# Shaping a nanobody against an apricot PB1 domain-containing protein

The target was a PB1 domain-containing protein from apricot (Prunus armeniaca), possibly just one domain of it.

Target sequence: MCGFRPAGDEAGFSIQMYHNGEIRGNYYVNGSVDWFDYCDKDRMSMTEIDAMVKELGHEGFINYWYNIPGDSFDDGLVKLSEDTDVLDMLVFVPDTRVINIFLEHVLACSQE

Starting nanobody, numbered sequentially along the chain: QVQLVESGGGLVQAGDSLRLSCAASGRRLPFYETGWFRQAPGKERERVASILYIGGSTDYADSVKGRFTISRDNAKRTLYLQMNTLKPEDTAVYYCAAFLASGREYWGQGTQVTVSS

Computed backbone of the complex, before any changes:
Amino acid sequence: MCGFRPAGDEAGFSIQMYHNGEIRGNYYVNGSVDWFDYCDKDRMSMTEIDAMVKELGHEGFINYWYNIPGDSFDDGLVKLSEDTDVLDMLVFVPDTRVINIFLEHVLACSQE
Amino acid sequence: QVQLVESGGGLVQAGDSLRLSCAASGRRLPFYETGWFRQAPGKERERVASILYIGGSTDYADSVKGRFTISRDNAKRTLYLQMNTLKPEDTAVYYCAAFLASGREYWGQGTQVTVSS
Repeated sequence: MCGFRPAGDEAGFSIQMYHNGEIRGNYYVNGSVDWFDYCDKDRMSMTEIDAMVKELGHEGFINYWYNIPGDSFDDGLVKLSEDTDVLDMLVFVPDTRVINIFLEHVLACSQE
Repeated sequence: QVQLVESGGGLVQAGDSLRLSCAASGRRLPFYETGWFRQAPGKERERVASILYIGGSTDYADSVKGRFTISRDNAKRTLYLQMNTLKPEDTAVYYCAAFLASGREYWGQGTQVTVSS
């Protein structure tokens, strides 16, 4: 869940969350996307991202990835594992209104 | 993990050109700024040139403006420094560096550039 509506900002930023698909190379295939609007970059953490994933009905072992805003998918995805990764991602918010996060659903005992 | 590896250094004559490359390998990280630094013997490391990831804004030390050009190729994960009209004063070990917003820094091993008069 996104937190509070950002004060004094042009409505904060949005997360497009891609889920129920798979990562093939640098591409996300066979999935769907849901939006989370009015995200506040100053209140974003892995806890908030985990909450969004849970709201979409997903649990279990899931790896999170994002593309750097402005990159093509050929440029590759960046893994989100801890709060410092979120901090690094959010540096791009002043230059974008949307960040794409891709969920890698990992089946038990296997790696993609 | 992440490695930055410089190449292209060497011994050249004053007035020559040289192109340095810095290739990133390993885990992809969202560096917001990358750049070239240099250190001559007995001197402090100084920034030579830098480039922001978003927008591509560049910045140069006064001593190299008009002679050096920083550029990058995101698909190859490579940073370049084109050095023209080299002077003996440019003699140094040149380092590639990349910076994350979290404060983490990554540095290459350095490549020696020697400019003889």

None of these binders was made or assayed, so every structure and binding outcome here is a prediction.

## The CDR1 and CDR2 loops

The first mutant combined R28Q in CDR1 with Y53R in CDR2, and it outperformed the starting nanobody in silico. Q28 gave up arginine's salt bridge to the target's D71, but kept a hydrogen bond to the target backbone at D75 and rested against I68 and V78. R53 took over the pairing with D71, forming a salt bridge where tyrosine had offered a hydrogen bond, and lay against the target's I68 and F92. The binder's R27 lost its salt bridge to target D85. Both mutations were carried forward, though this comparison could not separate their effects.

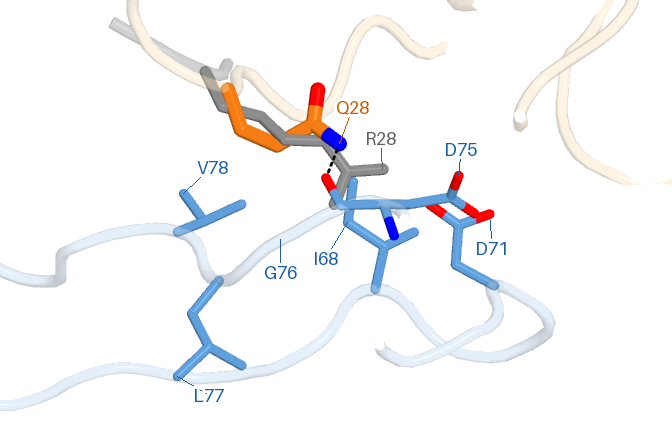
R28Q, with the old side chain in gray, the new one in orange, and target residues including I68, D71, D75 and V78 in blue. Dashes in these pictures mark polar contacts in a single prediction; a bond that most other predictions lack is treated as absent in the text.

With Y32D in CDR1, predicted affinity fell sharply. Y32 had only grazed the target's V91, yet the mutant had no reliable binding position. So light a contact hardly explained the loss, though a new negative charge may have been unwelcome near an aspartate-rich surface.

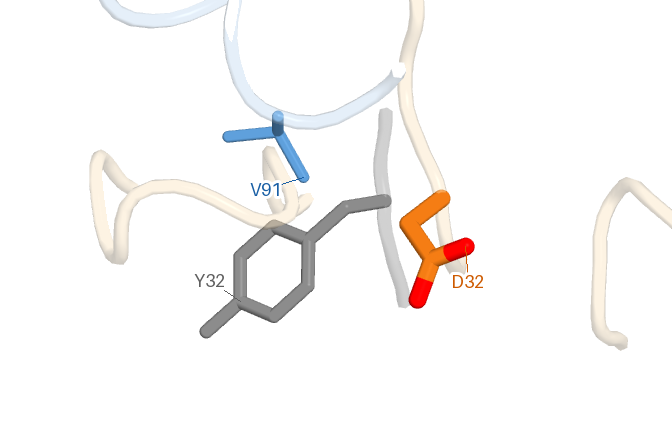
Y32D beside the target's V91.

The CDR2 pair I54R and G55K was inferior by the score to the best design so far. I54 had leaned on the target's F92 and D95, while G55 had made no consistent contact. The double mutant could not be placed with confidence, and neither mutation could be blamed alone.

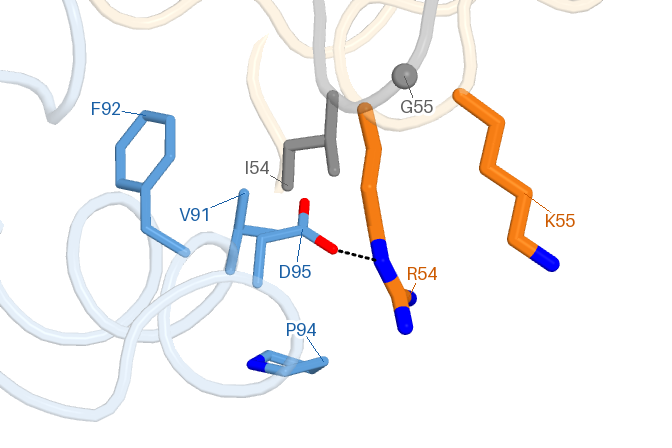
I54R and G55K with target residues V91, F92, P94 and D95.

I54Y underperformed in silico by a wide margin. Isoleucine's fit against the target's F92 and D95 gave way to an uncertain complex, suggesting that this spot suited a compact, branched side chain better than a large aromatic ring.

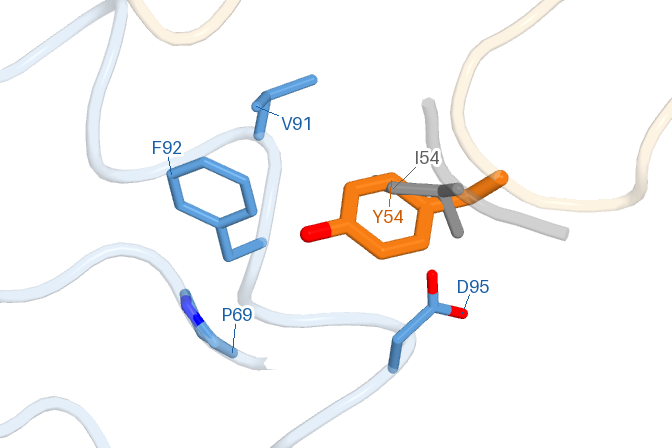
I54Y among the target's P69, V91, F92 and D95.

When CDR1 received P30V, predicted affinity fell steeply. Proline had nestled among the target's I68, V78, D88 and F92, whereas valine yielded no dependable arrangement. Both are small and nonpolar, so the difference may have come from proline's ring, which restrains the backbone of a loop.

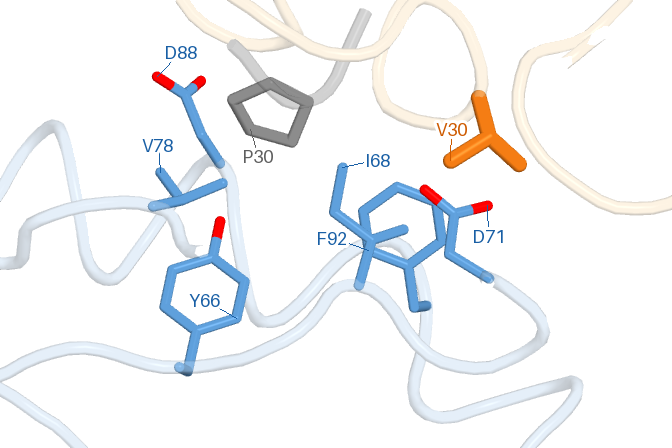
P30V laid onto the earlier design's pose, near target residues I68, V78, D88 and F92.

The reversion R53Y underperformed the best design so far in silico. Tyrosine still touched the target's I68 and F92, but a hydrogen bond to the backbone of P69 replaced the salt bridge to D71. Because the binder kept Q28, this mutant isolated a benefit of R53, probably its charge pairing.

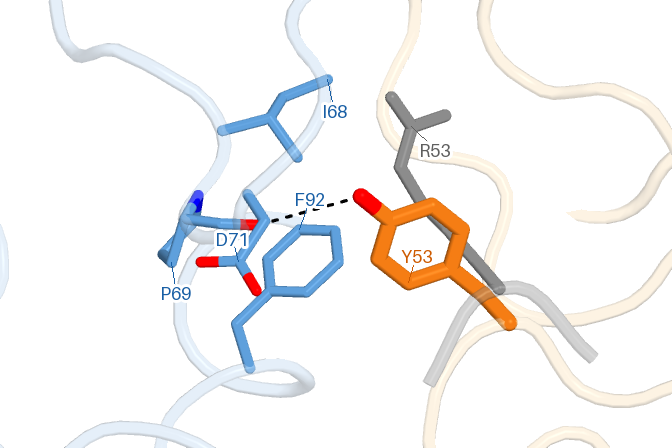
R53Y with the target's I68, P69, D71 and F92.

Q28K left predicted affinity about level. Lysine kept the hydrogen bond to the target's D75 backbone, traded contact with I68 for D75 and G76, and added a salt bridge to D71. The binder's R27 also regained its bridge to target D85. The extra ion pairs brought no clear gain, perhaps because charged groups must shed water to meet, and Q28 stayed.

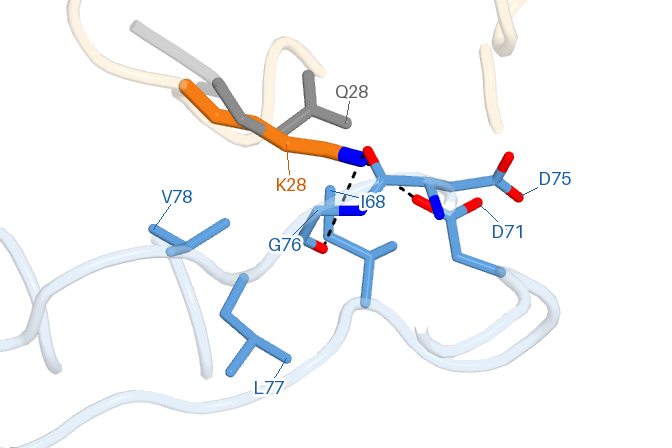
Q28K near target residues I68, D71, D75, G76 and V78.

## CDR3, position 54 and the target's helical surface

A101G, in CDR3, was superior by the score and joined the best design so far. Glycine preserved the backbone hydrogen bond to the target's D88 while giving up alanine's contact with V91. Elsewhere, binder Y32 reached target F92, binder Q28 left target V78, and binder R104 lost a salt bridge to target D85. These exchanges did not readily explain the gain. Glycine's small size and flexibility may have let the loop settle more comfortably around D88.

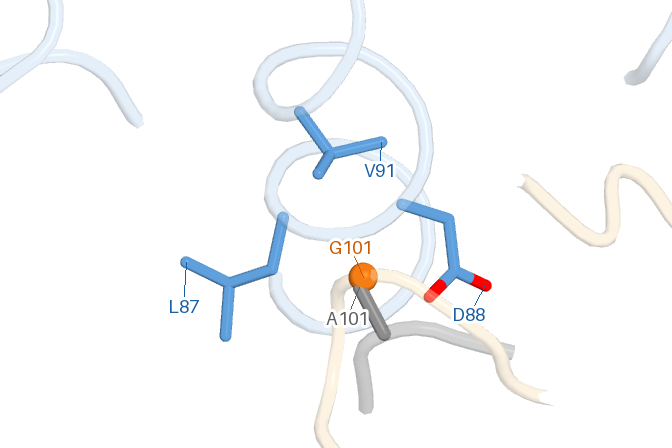
A101G beside the target's L87, D88 and V91.

Back in CDR2, I54K made predicted affinity fall. Isoleucine had by then been touching the target's P69, F92 and D95. Lysine retained only D95, without forming a salt bridge, and the binder's Y32 lost F92 as well. Together with the earlier substitutions here, this pointed to a need for snug nonpolar packing, despite the acidic neighbor.

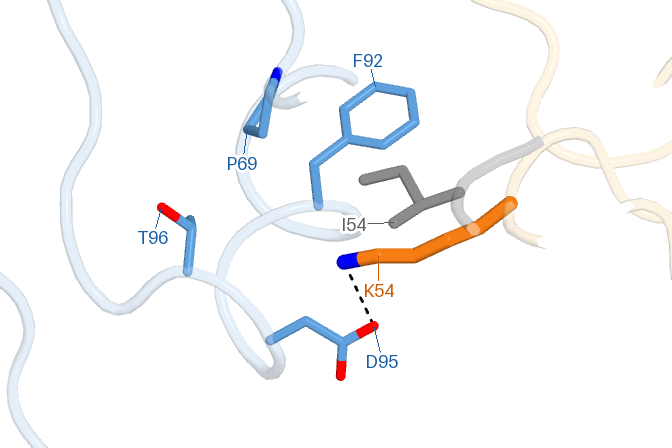
I54K with target residues P69, F92, D95 and T96.

The CDR3 mutation R104K was inferior by the score. Arginine had formed a salt bridge with the target's D88, but lysine found no lasting partner. Positive charge alone was apparently insufficient without arginine's longer reach and broad, flat hydrogen-bonding group.

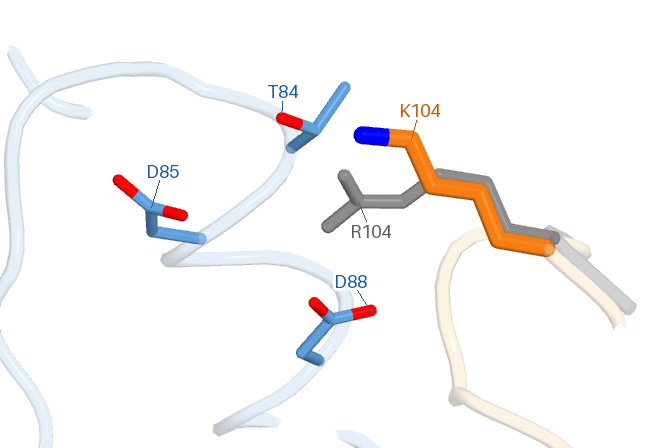
R104K near the target's T84, D85 and D88.

L100F, also in CDR3, outperformed the best design so far in silico and was kept. Phenylalanine lay against the target's D88, as leucine had, and the contact changes appeared in CDR1. Binder Q28 recovered target V78 and gained both packing and a hydrogen bond to the backbone at K79. Binder P30 let go of target I68 and F92, and binder Y32 also left F92. The larger ring may have adjusted how the loops sat, although no single contact accounted for the improvement.

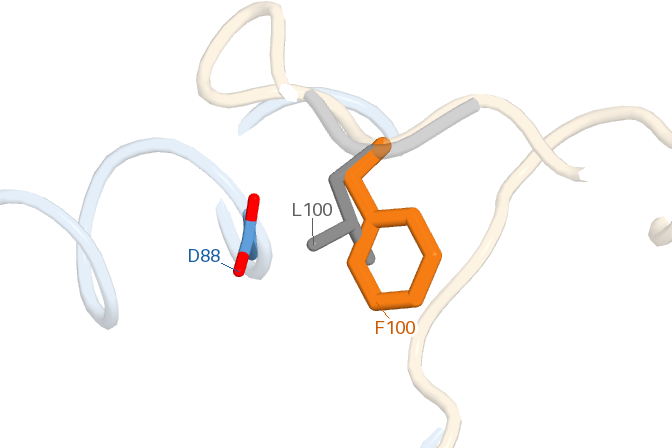
L100F beside the target's D88.

With S102M, predicted affinity fell a long way. This CDR3 serine had touched the target's T84 and held D88 through both its backbone and its hydroxyl. The methionine mutant had no trustworthy binding geometry, plausibly because it removed that hydroxyl and added bulk in a tight space.

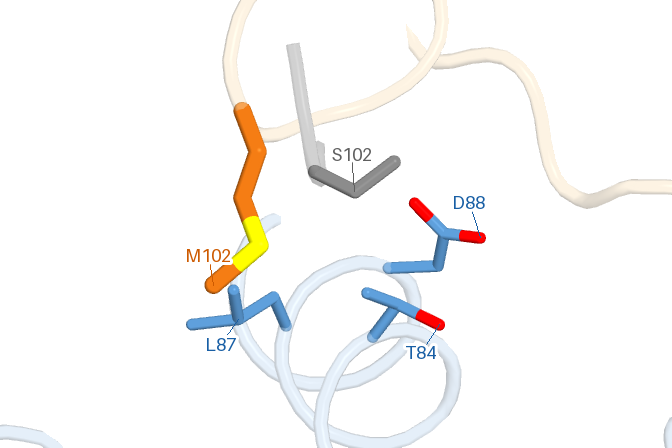
S102M overlaid on the earlier design's pose, with target residues T84, L87 and D88.

## Around the target's D71 and D88

The charge reversal R53E was far inferior by the score. Arginine's salt bridge to the target's D71 and its packing against I68 and F92 vanished, and glutamate instead hydrogen-bonded to the backbone of target F73. The binder's A24 and F31 also met F73, and its L29 backbone bonded to target D74, while its I54 lost target P69. Repulsion from D71 was a likely cause, and the new contacts did not compensate.

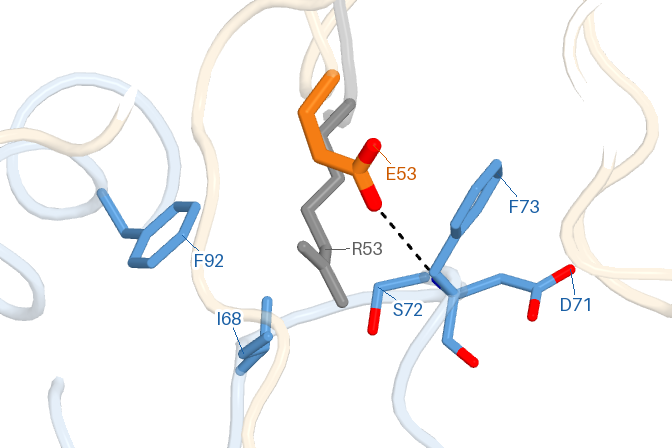
R53E among the target's I68, D71, F73 and F92.

R104L underperformed in silico. Leucine could not replace the salt bridge to the target's D88 and made no stable contact of its own, while binder Q28 lost its packing against target K79. With both lysine and leucine falling short, this position seemed to need arginine's charge and shape together.

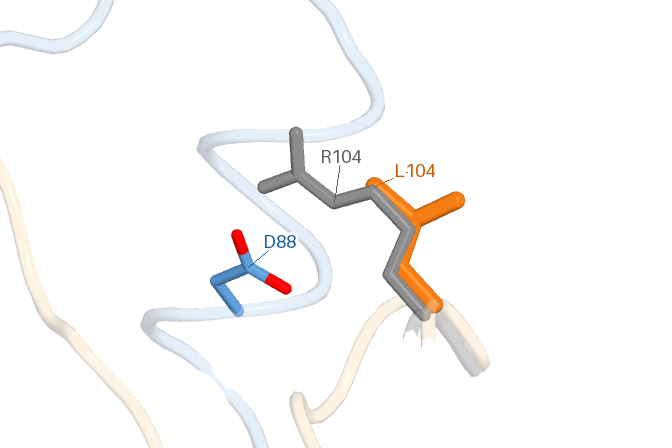
R104L with the target's D88.

After G101M, predicted affinity fell heavily. Methionine reached the target's V91, but the backbone hydrogen bond to D88 disappeared and the nanobody shifted. Binder Q28 moved from target V78 and K79 to D71, binder P30 regained target F92, and binder R104 hydrogen-bonded to target T84. Glycine had now beaten both alanine and methionine, suggesting that a close backbone approach mattered more here than touching V91.

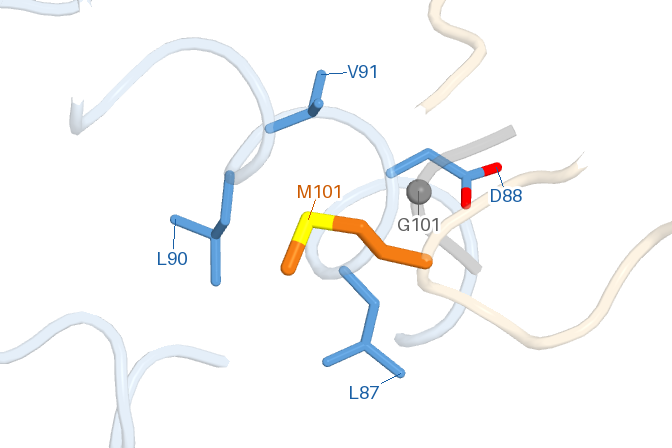
G101M near target residues L87, D88, L90 and V91.

Pairing P30D with R53Y gave a mutant that greatly underperformed in silico. Proline had rested on the target's V78 and D88, and arginine had bridged to D71. Without them, no convincing complex emerged. An aspartate near D88 could have been repelled, but its effect could not be separated from the loss of arginine.

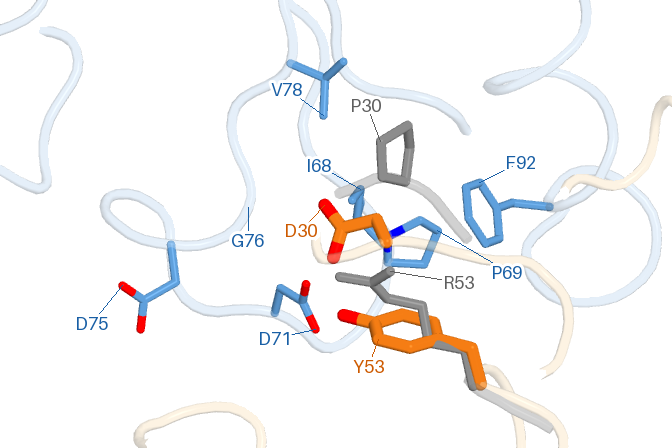
P30D and R53Y laid onto the earlier design's pose, with the target's I68, D71, V78 and F92.

P30A alone was much inferior by the score. Proline's contacts with the target's V78 and D88 were replaced by no well-defined binding mode. Alanine adds neither bulk nor charge, so this result, alongside valine's, strengthened the inference that the ring itself mattered.

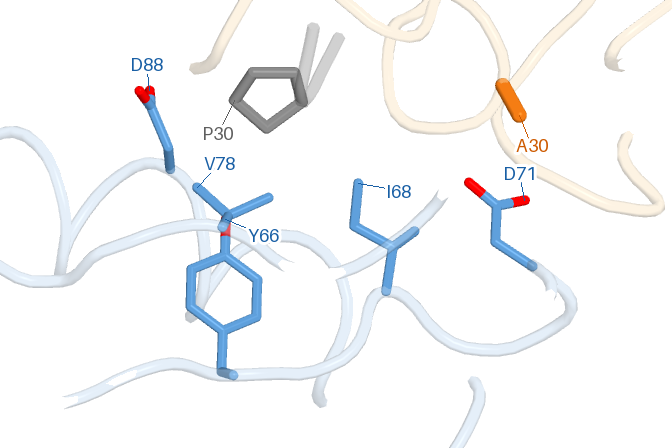
P30A superimposed on the earlier design's pose, near target residues Y66, I68, V78 and D88.

With F100T and S102Y together in CDR3, predicted affinity fell sharply. T100 stayed against the target's D88 and added a hydrogen bond to it. Y102 kept the backbone bond to D88 but lost serine's side-chain bond, lying against target L87 and D88 in place of T84. In CDR1, R27 picked up target K79 and D85 as Q28 switched from K79 to D75, and in CDR2, I54 lost target P69. The result echoed S102M, although losing phenylalanine could also have contributed.

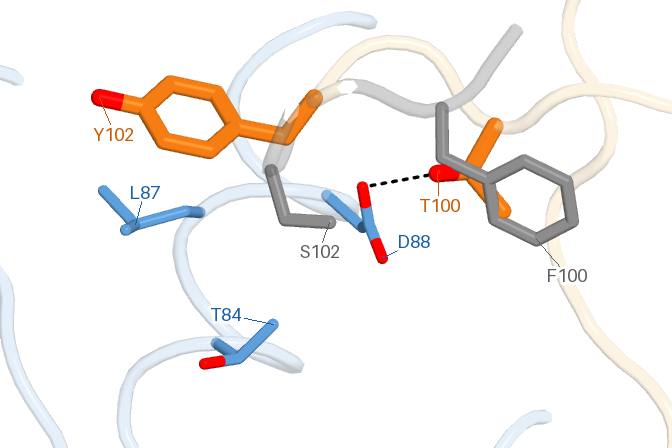
F100T and S102Y beside the target's T84, L87 and D88.

R53Y, now made in a nanobody carrying F100 and G101, underperformed severely in silico. Arginine had bridged to the target's D71 and covered I68 and F92, while the tyrosine mutant could not be reliably positioned. The same mutation had cost less earlier, suggesting that its effect depended on the rest of the interface.

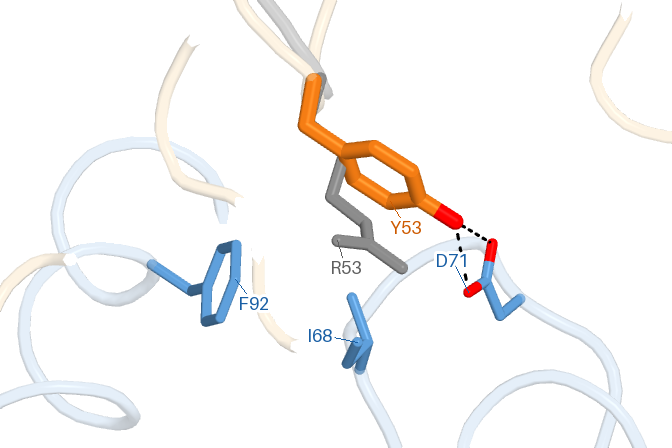
R53Y with target residues I68, D71 and F92.

## The whole interface

The best design overall carried R28Q, Y53R, L100F and A101G. It was far superior to the starting nanobody by the score, and its interface was predicted with moderate confidence.

Its sequence: QVQLVESGGGLVQAGDSLRLSCAASGRQLPFYETGWFRQAPGKERERVASILRIGGSTDYADSVKGRFTISRDNAKRTLYLQMNTLKPEDTAVYYCAAFFGSGREYWGQGTQVTVSS

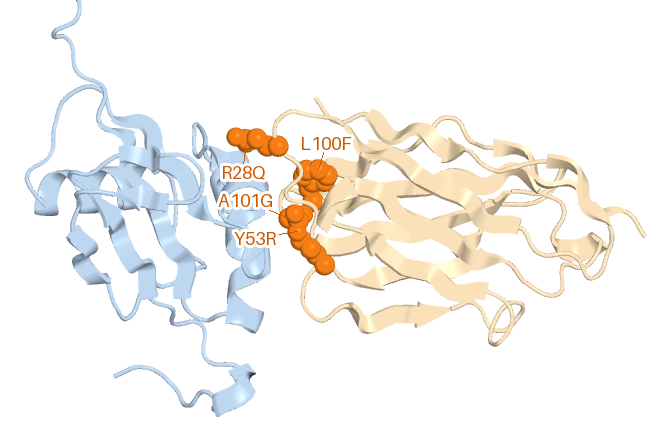
The final complex, with the target in pale blue, the binder in pale orange and the side chains that differ from the start as orange spheres.

## What this target wanted from a binder

The predictions favored a CDR3 gathered around the target's D88. That meant an aromatic ring at binder position 100, glycine at 101 for a close backbone hydrogen bond, serine at 102 for bonds from both backbone and hydroxyl, and arginine at 104 for a salt bridge.

In CDR2, they favored arginine at 53, pairing with the target's D71 while covering I68 and F92, and a compact, nonpolar isoleucine at 54. In CDR1, they favored keeping proline at 30 and tyrosine at 32, while position 28 accepted glutamine or lysine about equally.

The changes to avoid, by these predictions, were acidic residues at binder positions 32 and 53, tyrosine at 53, aromatic or long charged side chains at 54, bulk at 101 or 102, and replacement of P30 or R104. On this acidic surface, positive charge appeared to help only where its shape and placement also fitted.